Q: The starting design is a 72-residue minibinder against an Elliptochloris clade protein containing an Activator of Hsp90 ATPase AHSA1-like N-terminal domain.

Target: MPAPVSQPGRLRWRPAMAKWEERDKRWIVEDRQDGVNVNAWHWQETSRLAWSRQRLADLLTGLTAELDPALGQARVTGVKDLTGEAYVTVRKGNKKLAVYDLTLVLSWAGRWQIDGKEVKGEIRVAEFALANEPEEYEFTCTADASSGSTDAQANLREAMAAQRGKLYTLLAQYVAELGQL

Starting binder: QSALERRLERLRRHLRKIIRKARELAEELAAGAPFAERGGKPPRFTEEQYRLIIEYYEWKQRELRAEIAALQ

Predicted complex (target, then binder):
């Protein structure tokens, strides 16, 4: 049973549990009561997943680790996978909502200059969704154990992982653009 | 081990996530300005946006429940 949204007419703020049961089903029923407004009950979803794959590739490919070039280089090389949902939805009166719930996998590659070894890896961002704050996204950065050396893997993985903040800024740019489609 | 069982499991996970997020958004809406005045985080959306997102998630819950029911 969902708690109803607080109403202005309530005269007190009471956290007591037993009071929730008297509420609340009328606003849910109102969406369905007249049956005549089927389009008002239904959101018209337009999938933007294909656009999202391309746009995220455009925004994120080339995202570069901040690392002394004498020590090495690493950057995002592309979007390996994007799964989930990305919609622009329209409800009555031309109200639009961008809805997304995505798992993003990026490929990255780099070279550790100290030993000349090249490393490949992935960045995964899951729980990338409208209802989540960026602090709730699930970020992992991995290096392919079969590439490079242990030192190259550890150092380049750490340098790529340090780009989380810039990555999230670009994700926010993507979200803003999705909302303008 | 069937494709159907995997499909149902994914739908149920999705439904649970939508229910949880709708609840969290409703709590944020209810906490609005008074929450911010008590040193909490500012609201992430306008009141209209909160209501719109919550309405969308309520609709999505119905769609997911119908899909689950059709597959059982």
């Amino acid at each position: 049973m969902p708690a109803p949204v607080s109403q202005p007419g309530r005269l007190r703020w009471r956290p007591a549990m037993a009071k929730w049961e008297e509420r609340d089903k009328r606003w849910i029923v109102e969406d369905r009561q007249d049956g005549v407004n089927v389009n008002a009950w239904h959101w018209q979803e337009t999938s933007r997943l294909a656009w999202s794959r391309q746009r995220l590739a455009d925004l994120l490919t080339g995202l570069t680790a901040e690392l002394d070039p004498a020590l090495g280089q690493a950057r995002v090389t592309g979007v390996k996978d994007l799964t989930g949902e990305a919609y622009v939805t329209v409800r009555k009166g031309n109200k639009k909502l961008a809805v997304y719930d995505l798992t993003l996998v990026l490929s990255w590659a780099g070279r550790w200059q100290i030993d000349g070894k090249e490393v490949k890896g992935e960045i995964r961002v899951a729980e990338f969704a409208l209802a989540n704050e960026p602090e709730e996204y699930e970020f992992t950065c991995t290096a392919d154990a079969s590439s490079g050396s242990t030192d190259a893997q550890a150092n380049l993985r750490e340098a790529m992982a340090a780009q989380r903040g810039k990555l999230y800024t670009l994700l926010a740019q993507y979200v803003a653009e999705l909302g303008q489609l | 081990q069937s494709a159907l069982e995997r499909r149902l499991e994914r739908l149920r996970r999705h439904l649970r996530k939508i229910i949880r997020k709708a609840r969290e958004l409703a709590e944020e809406l209810a906490a609005g300005a008074p929450f911010a005045e008590r040193g909490g985080k500012p609201p992430r959306f306008t009141e209209e946006q909160y209501r719109l997102i919550i309405e969308y998630y309520e609709w999505k819950q119905r769609e997911l429940r119908a899909e689950i029911a059709a597959l059982q």

How does the binder sit?

A: All structures and binding outcomes here are computed, not measured. The binder's second helix lies across the target's strands, with Tyr56 nestled among target Trp43, Glu45, Thr89, Leu97 and Val99. Its first helix and connecting loop meet the target loop around Ala131.

Q: What happens with binder tyrosine 56 to lysine and arginine 62 to glutamate?

A: The mutant is inferior by the score, so the starting design remains the parent sequence. No reliable placement emerges. Lysine probably cannot fill the space around Tyr56's ring, though reversing the charge of Arg62, which grazes target Arg32 and Trp41, may contribute.

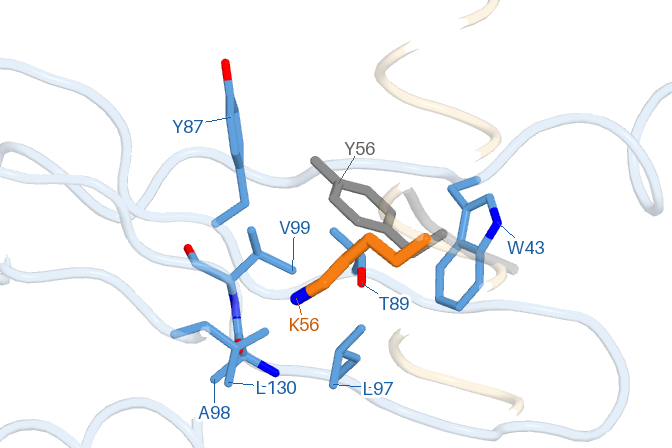
Tyrosine 56 (gray) to lysine (orange), with target residues including Trp43, Leu97 and Val99 in blue. In every panel, a dashed line is a polar contact in that particular model; the text follows the consensus of the predictions, so the two can differ.

Q: And lysine 41 to leucine with glutamate 63 to asparagine?

A: These replacements are predicted to be neutral and are dropped. Position 41 has no lasting partner either way. The binder shifts and Asn63 hydrogen-bonds to target Asn39, without evident gain.

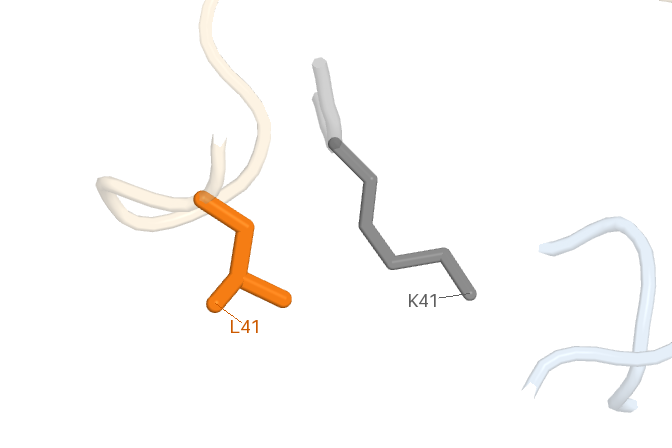
Lysine 41 to leucine, with no target residue nearby.

Q: What about glutamate 55 to glutamine and tyrosine 56 to tryptophan?

A: By the model, this mutant is less likely to bind, and it is set aside. The binder sits differently, losing both the salt bridge from 55 to target Arg91 and the hydrogen bond from 56 to target Glu45. Either loss could matter.

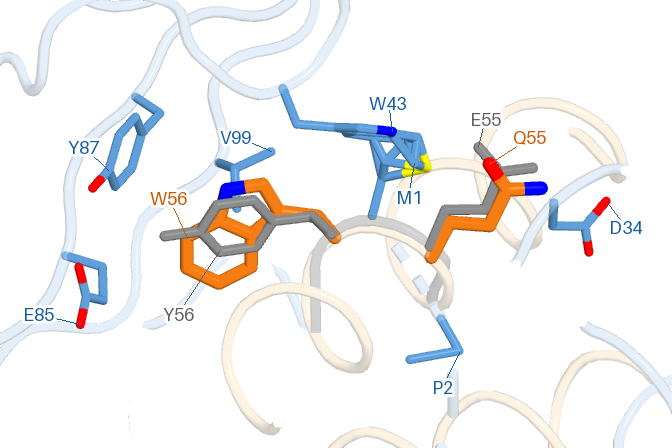
Glutamate 55 to glutamine and tyrosine 56 to tryptophan, near target Trp43, Glu85, Tyr87 and Val99.

Q: How do leucine 52 to phenylalanine and glutamate 58 to isoleucine fare?

A: They are predicted to be deleterious and are discarded. Leu52 fits against target Trp43 and Arg91, while Glu58 has no regular partner. Phenylalanine may be too bulky, but the mutant's placement is too uncertain to tell.

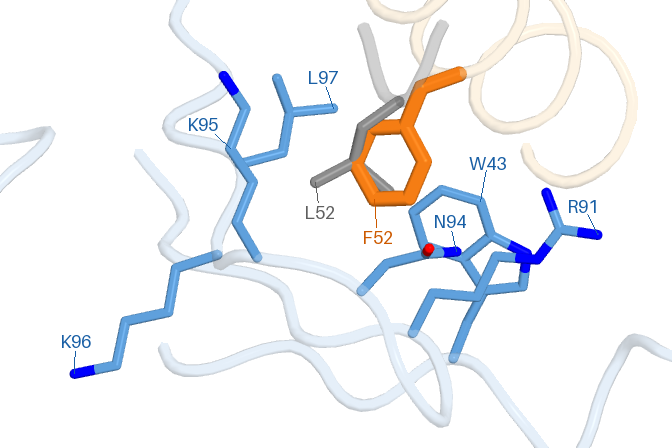
Leucine 52 to phenylalanine, beside target Trp43, Arg91 and Lys95.

Q: And leucine 25 to valine with phenylalanine 45 to isoleucine?

A: By the score this is inferior, so the parent sequence stands. Leu25 rests on target Ala131, and Phe45 on target Leu130. Smaller side chains may fall short of that loop, although the model finds no dependable arrangement.

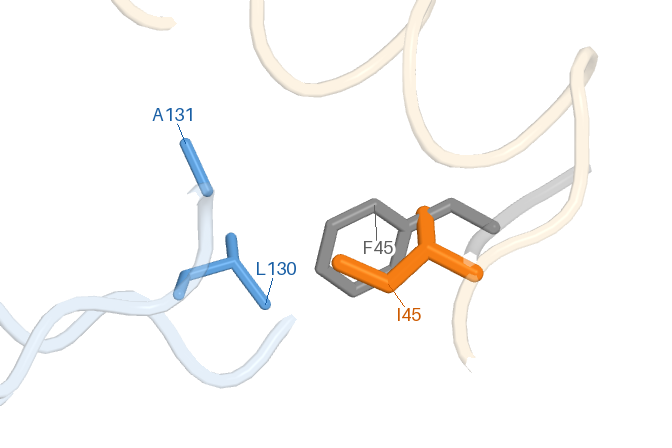
Phenylalanine 45 to isoleucine, near target Leu130 and Ala131.

Q: What of arginine 10 to tyrosine and glutamate 55 to aspartate?

A: The pair is predicted to be beneficial and enters the parent sequence. Unlike the arginine, Tyr10 hydrogen-bonds to target Glu85. The shorter Asp55 keeps the salt bridge to target Arg91 and adds a hydrogen bond to target Trp43. Either gain may offset binder Glu48 losing target Lys95.

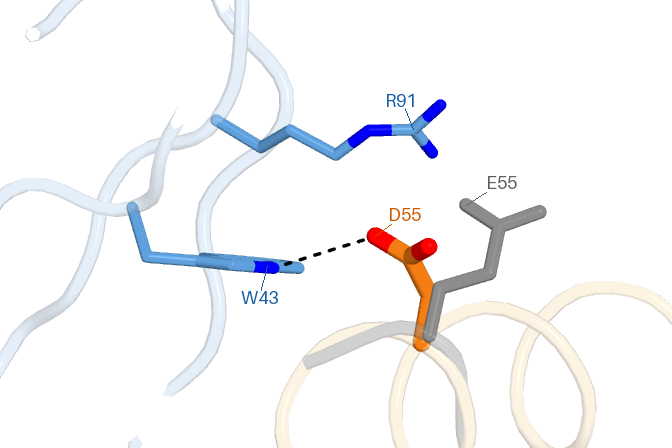
Glutamate 55 to aspartate, beside target Trp43 and Arg91.

Q: How about arginine 44 to lysine and tryptophan 59 to histidine?

A: This mutant is inferior by the score and is not kept. Lys44 still bonds to the backbone of target Ala131, but its salt bridge moves from target Glu133 to Glu136. Trp59 covers target His42, Trp43 and Glu45, whereas histidine reaches only Trp43, so reduced packing is a plausible cost.

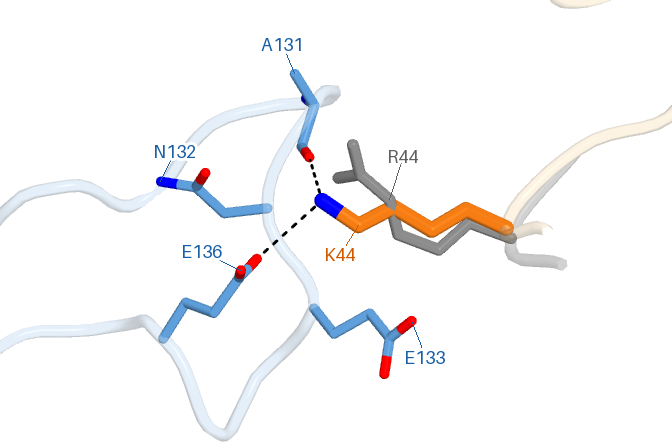
Arginine 44 to lysine, near target Ala131, Glu133 and Glu136.

Q: And glycine 39 to asparagine with glutamine 49 to arginine?

A: The model makes this mutant far more likely to bind, and it becomes the parent sequence. Previously unengaged, position 49 now hydrogen-bonds to the backbone of target Lys96, perhaps through arginine's longer reach. Position 39 stays free. The first helix also changes partners: Arg7 pairs with target Glu85 and Asp101, Tyr10 bonds to that aspartate, and Lys17 loses its salt bridges. Neither replacement can take sole credit.

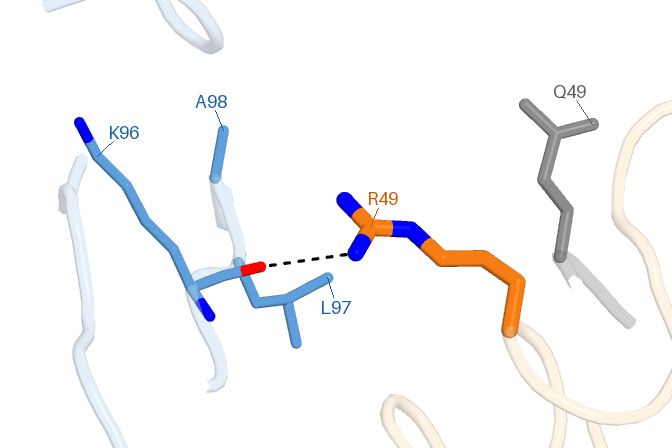
Glutamine 49 to arginine, beside target Lys96, Leu97 and Ala98.

Q: What do alanine 31 to methionine and tyrosine 56 to tryptophan do?

A: They are predicted to be strongly deleterious, and neither stays. Position 31 remains off the interface. Trp56 preserves much of the packing but loses the hydrogen bond to target Glu45, as in the earlier tryptophan mutant, suggesting that tyrosine's hydroxyl matters. Binder Arg7 also loses its salt bridges.

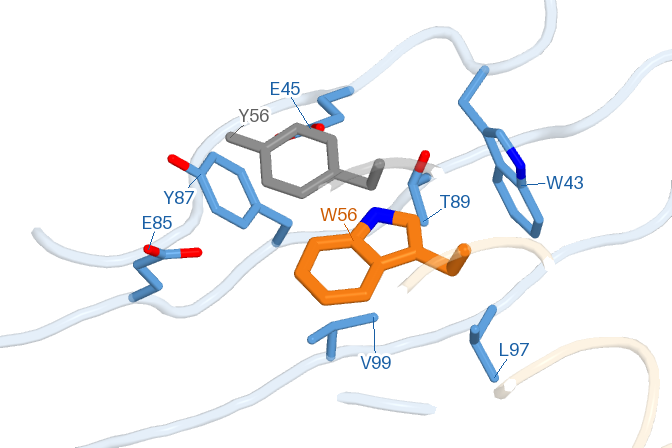
Tyrosine 56 to tryptophan, among target Trp43, Glu45, Thr89, Leu97 and Val99.

Q: And tyrosine 10 to histidine with alanine 31 to asparagine?

A: Far inferior by the score, this mutant is dropped. Tyr10 bonds to and leans on target Asp101, while His10 only brushes target Glu85, and position 31 stays unengaged. The shorter ring may hold the first helix less well, since Arg7's salt bridges disappear too.

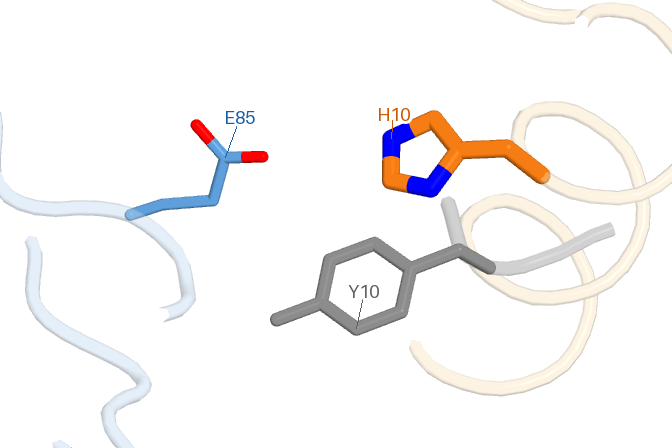
Tyrosine 10 to histidine, near target Glu85.

Q: What about alanine 26 to lysine and proline 34 to alanine?

A: Binding is much less likely, by the model, so the parent sequence is unchanged. Neither position holds the target before or after. The binder shifts, and Arg7 and Tyr10 let go of target Asp101, but the contacts do not explain why.

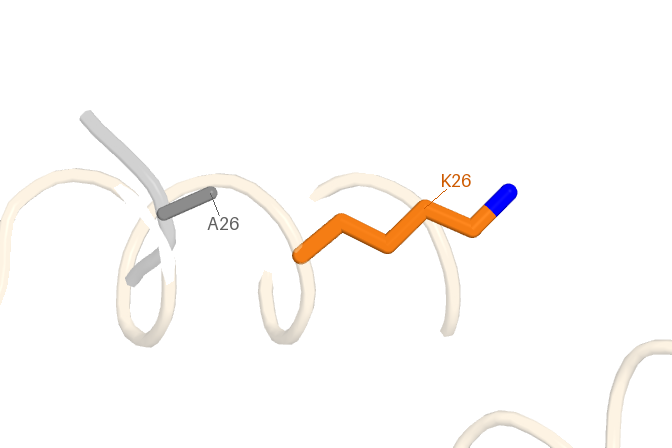
Alanine 26 to lysine, with no target residue close by.

Q: How do tyrosine 50 to phenylalanine and isoleucine 53 to leucine compare?

A: They are far inferior by the score and are left behind. Leu53 touches target Leu97 and Leu130 as isoleucine does, but position 50, formerly free, meets target Trp20 and Trp27 in a different binding arrangement. Even conservative replacements can apparently reposition a binder.

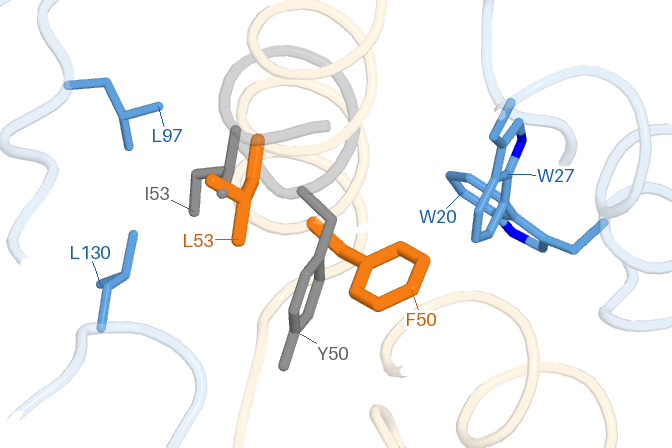
Tyrosine 50 to phenylalanine and isoleucine 53 to leucine, with target Trp20, Trp27, Leu97 and Leu130.

Q: And leucine 29 to alanine with glutamate 58 to glutamine?

A: The predicted effect is neutral, and the parent sequence stays. Neither original residue has a steady target partner, and afterwards Gln58 merely skims target Val29.

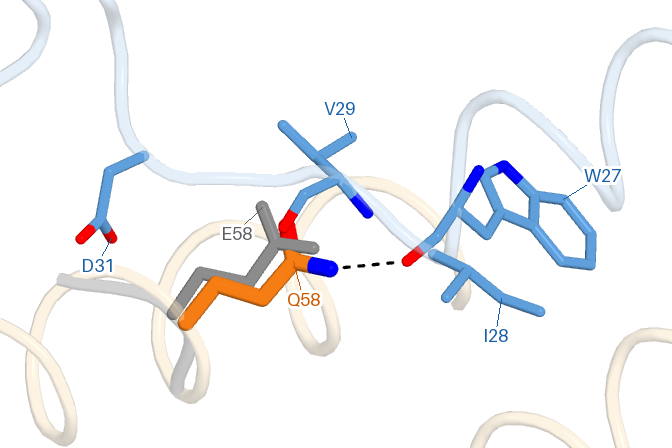
Glutamate 58 to glutamine, near target Trp27, Val29 and Asp31.

Q: What comes of histidine 14 to methionine and arginine 23 to histidine?

A: This pair is predicted to be deleterious and is not adopted. His14 hydrogen-bonds to target Glu127 and rests on target Ala131, whereas Met14 hardly reaches target Glu85 and Asp101. Position 23 stays clear, so the lost histidine contacts may be the cost.

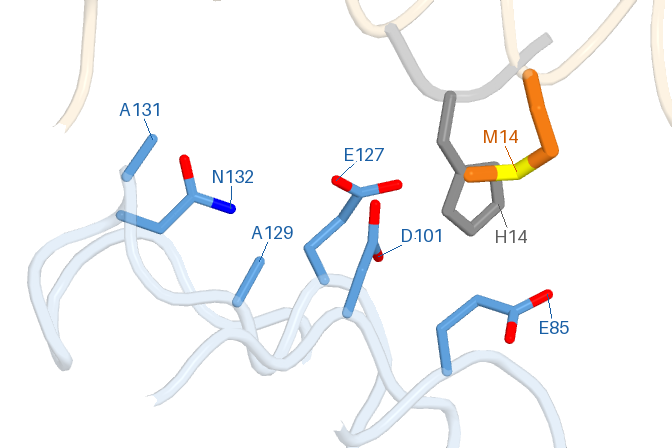
Histidine 14 to methionine, near target Glu85, Asp101, Glu127 and Ala131.

Q: And histidine 14 to methionine with lysine 21 to tryptophan?

A: The mutant is superior by the score, and both replacements carry forward. Lys21's salt bridges to target Glu133 and Glu136 give way to a broad ring lying on target Asp101, Ala129 and Ala131. Binder Lys41 picks up target Glu133, while Tyr10 and Lys17 return to target Glu85 and Asp101, respectively. Met14 again makes little contact, so tryptophan covering the small alanines is the likelier source of the gain.

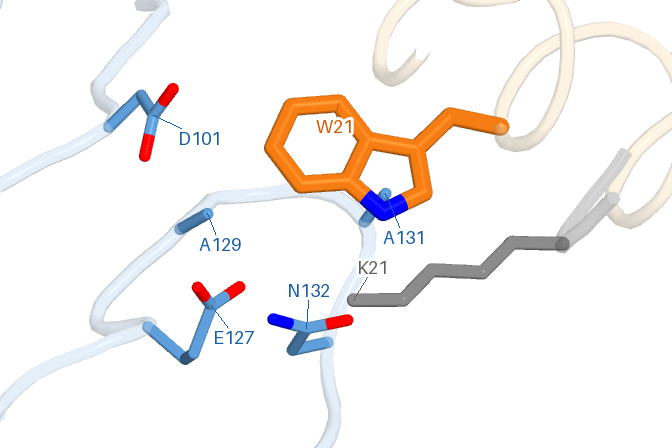
Lysine 21 to tryptophan, beside target Asp101, Ala129 and Ala131.

Q: What about isoleucine 18 to alanine and proline 34 to alanine?

A: By the model, binding is about equally likely, and neither is retained. Both positions stay off the target, although binder Phe45 and Tyr57 lose their packing. Tolerance of Ala34 here casts suspicion on Lys26 earlier, but the parent sequences differ.

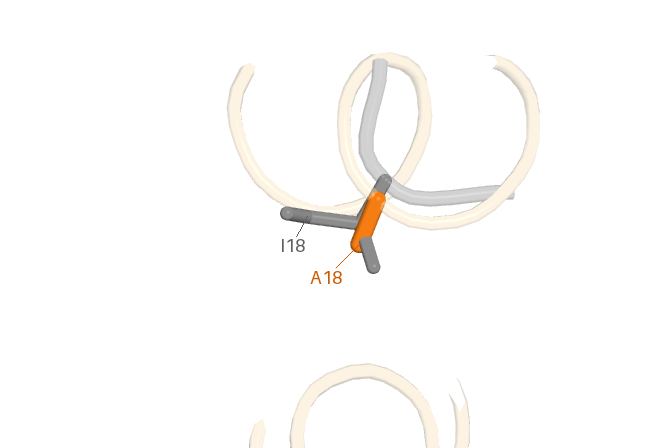
Isoleucine 18 to alanine, with no target residue in range.

Q: And tryptophan 21 to lysine with glutamate 48 to aspartate?

A: These are predicted to be strongly deleterious and are rejected. Lys21 pairs with target Asp101 and touches target Ala131, but no longer covers target Ala129. The shorter Asp48 loses the salt bridge to target Lys95. This fits a preference for Trp21, though either replacement could contribute.

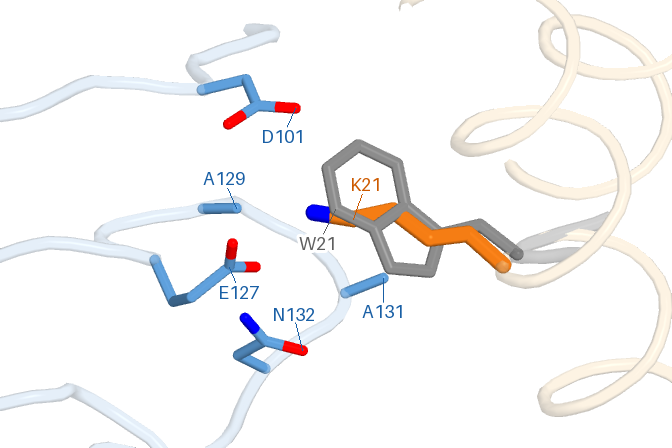
Tryptophan 21 to lysine, beside target Asp101, Ala129 and Ala131.

Q: Which design is best overall?

A: The one carrying Tyr10, Met14, Trp21, Asn39, Arg49 and Asp55. It is far superior to the start by the score, with a confidently predicted interface.

Final binder: QSALERRLEYLRRMLRKIIRWARELAEELAAGAPFAERNGKPPRFTEERYRLIIDYYEWKQRELRAEIAALQ

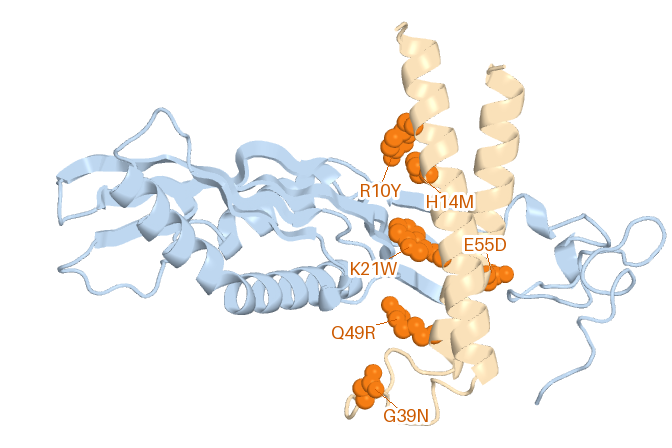
The final complex, with the target pale blue, the binder pale orange and the replaced side chains as orange spheres.

Q: What does this target want from a binder?

A: The predictions favor a hydrophobic second-helix face of Leu52, Ile53, Tyr56 and Trp59 over the target strands around Trp43 and Leu97, with the tyrosine bonding to target Glu45. They also favor aromatic Trp21 and Phe45 against the target loop from Ala129 to Ala131.

Around that core, they favor complementary polar groups: Asp55 for target Arg91 and Trp43, Glu48 for target Lys95, Tyr10 for target Glu85, Lys17 for target Asp101, Lys60 for target Glu45, and basic loop residues near target Glu133. Asn39 and Arg49 together bring a large predicted gain, though neither holds a steady contact in the final complex.

They argue against replacing Tyr56, enlarging Leu52, or shrinking the aromatics at binder positions 10, 21, 45 and 59. Because the replacements come in pairs, each single-position preference remains an inference.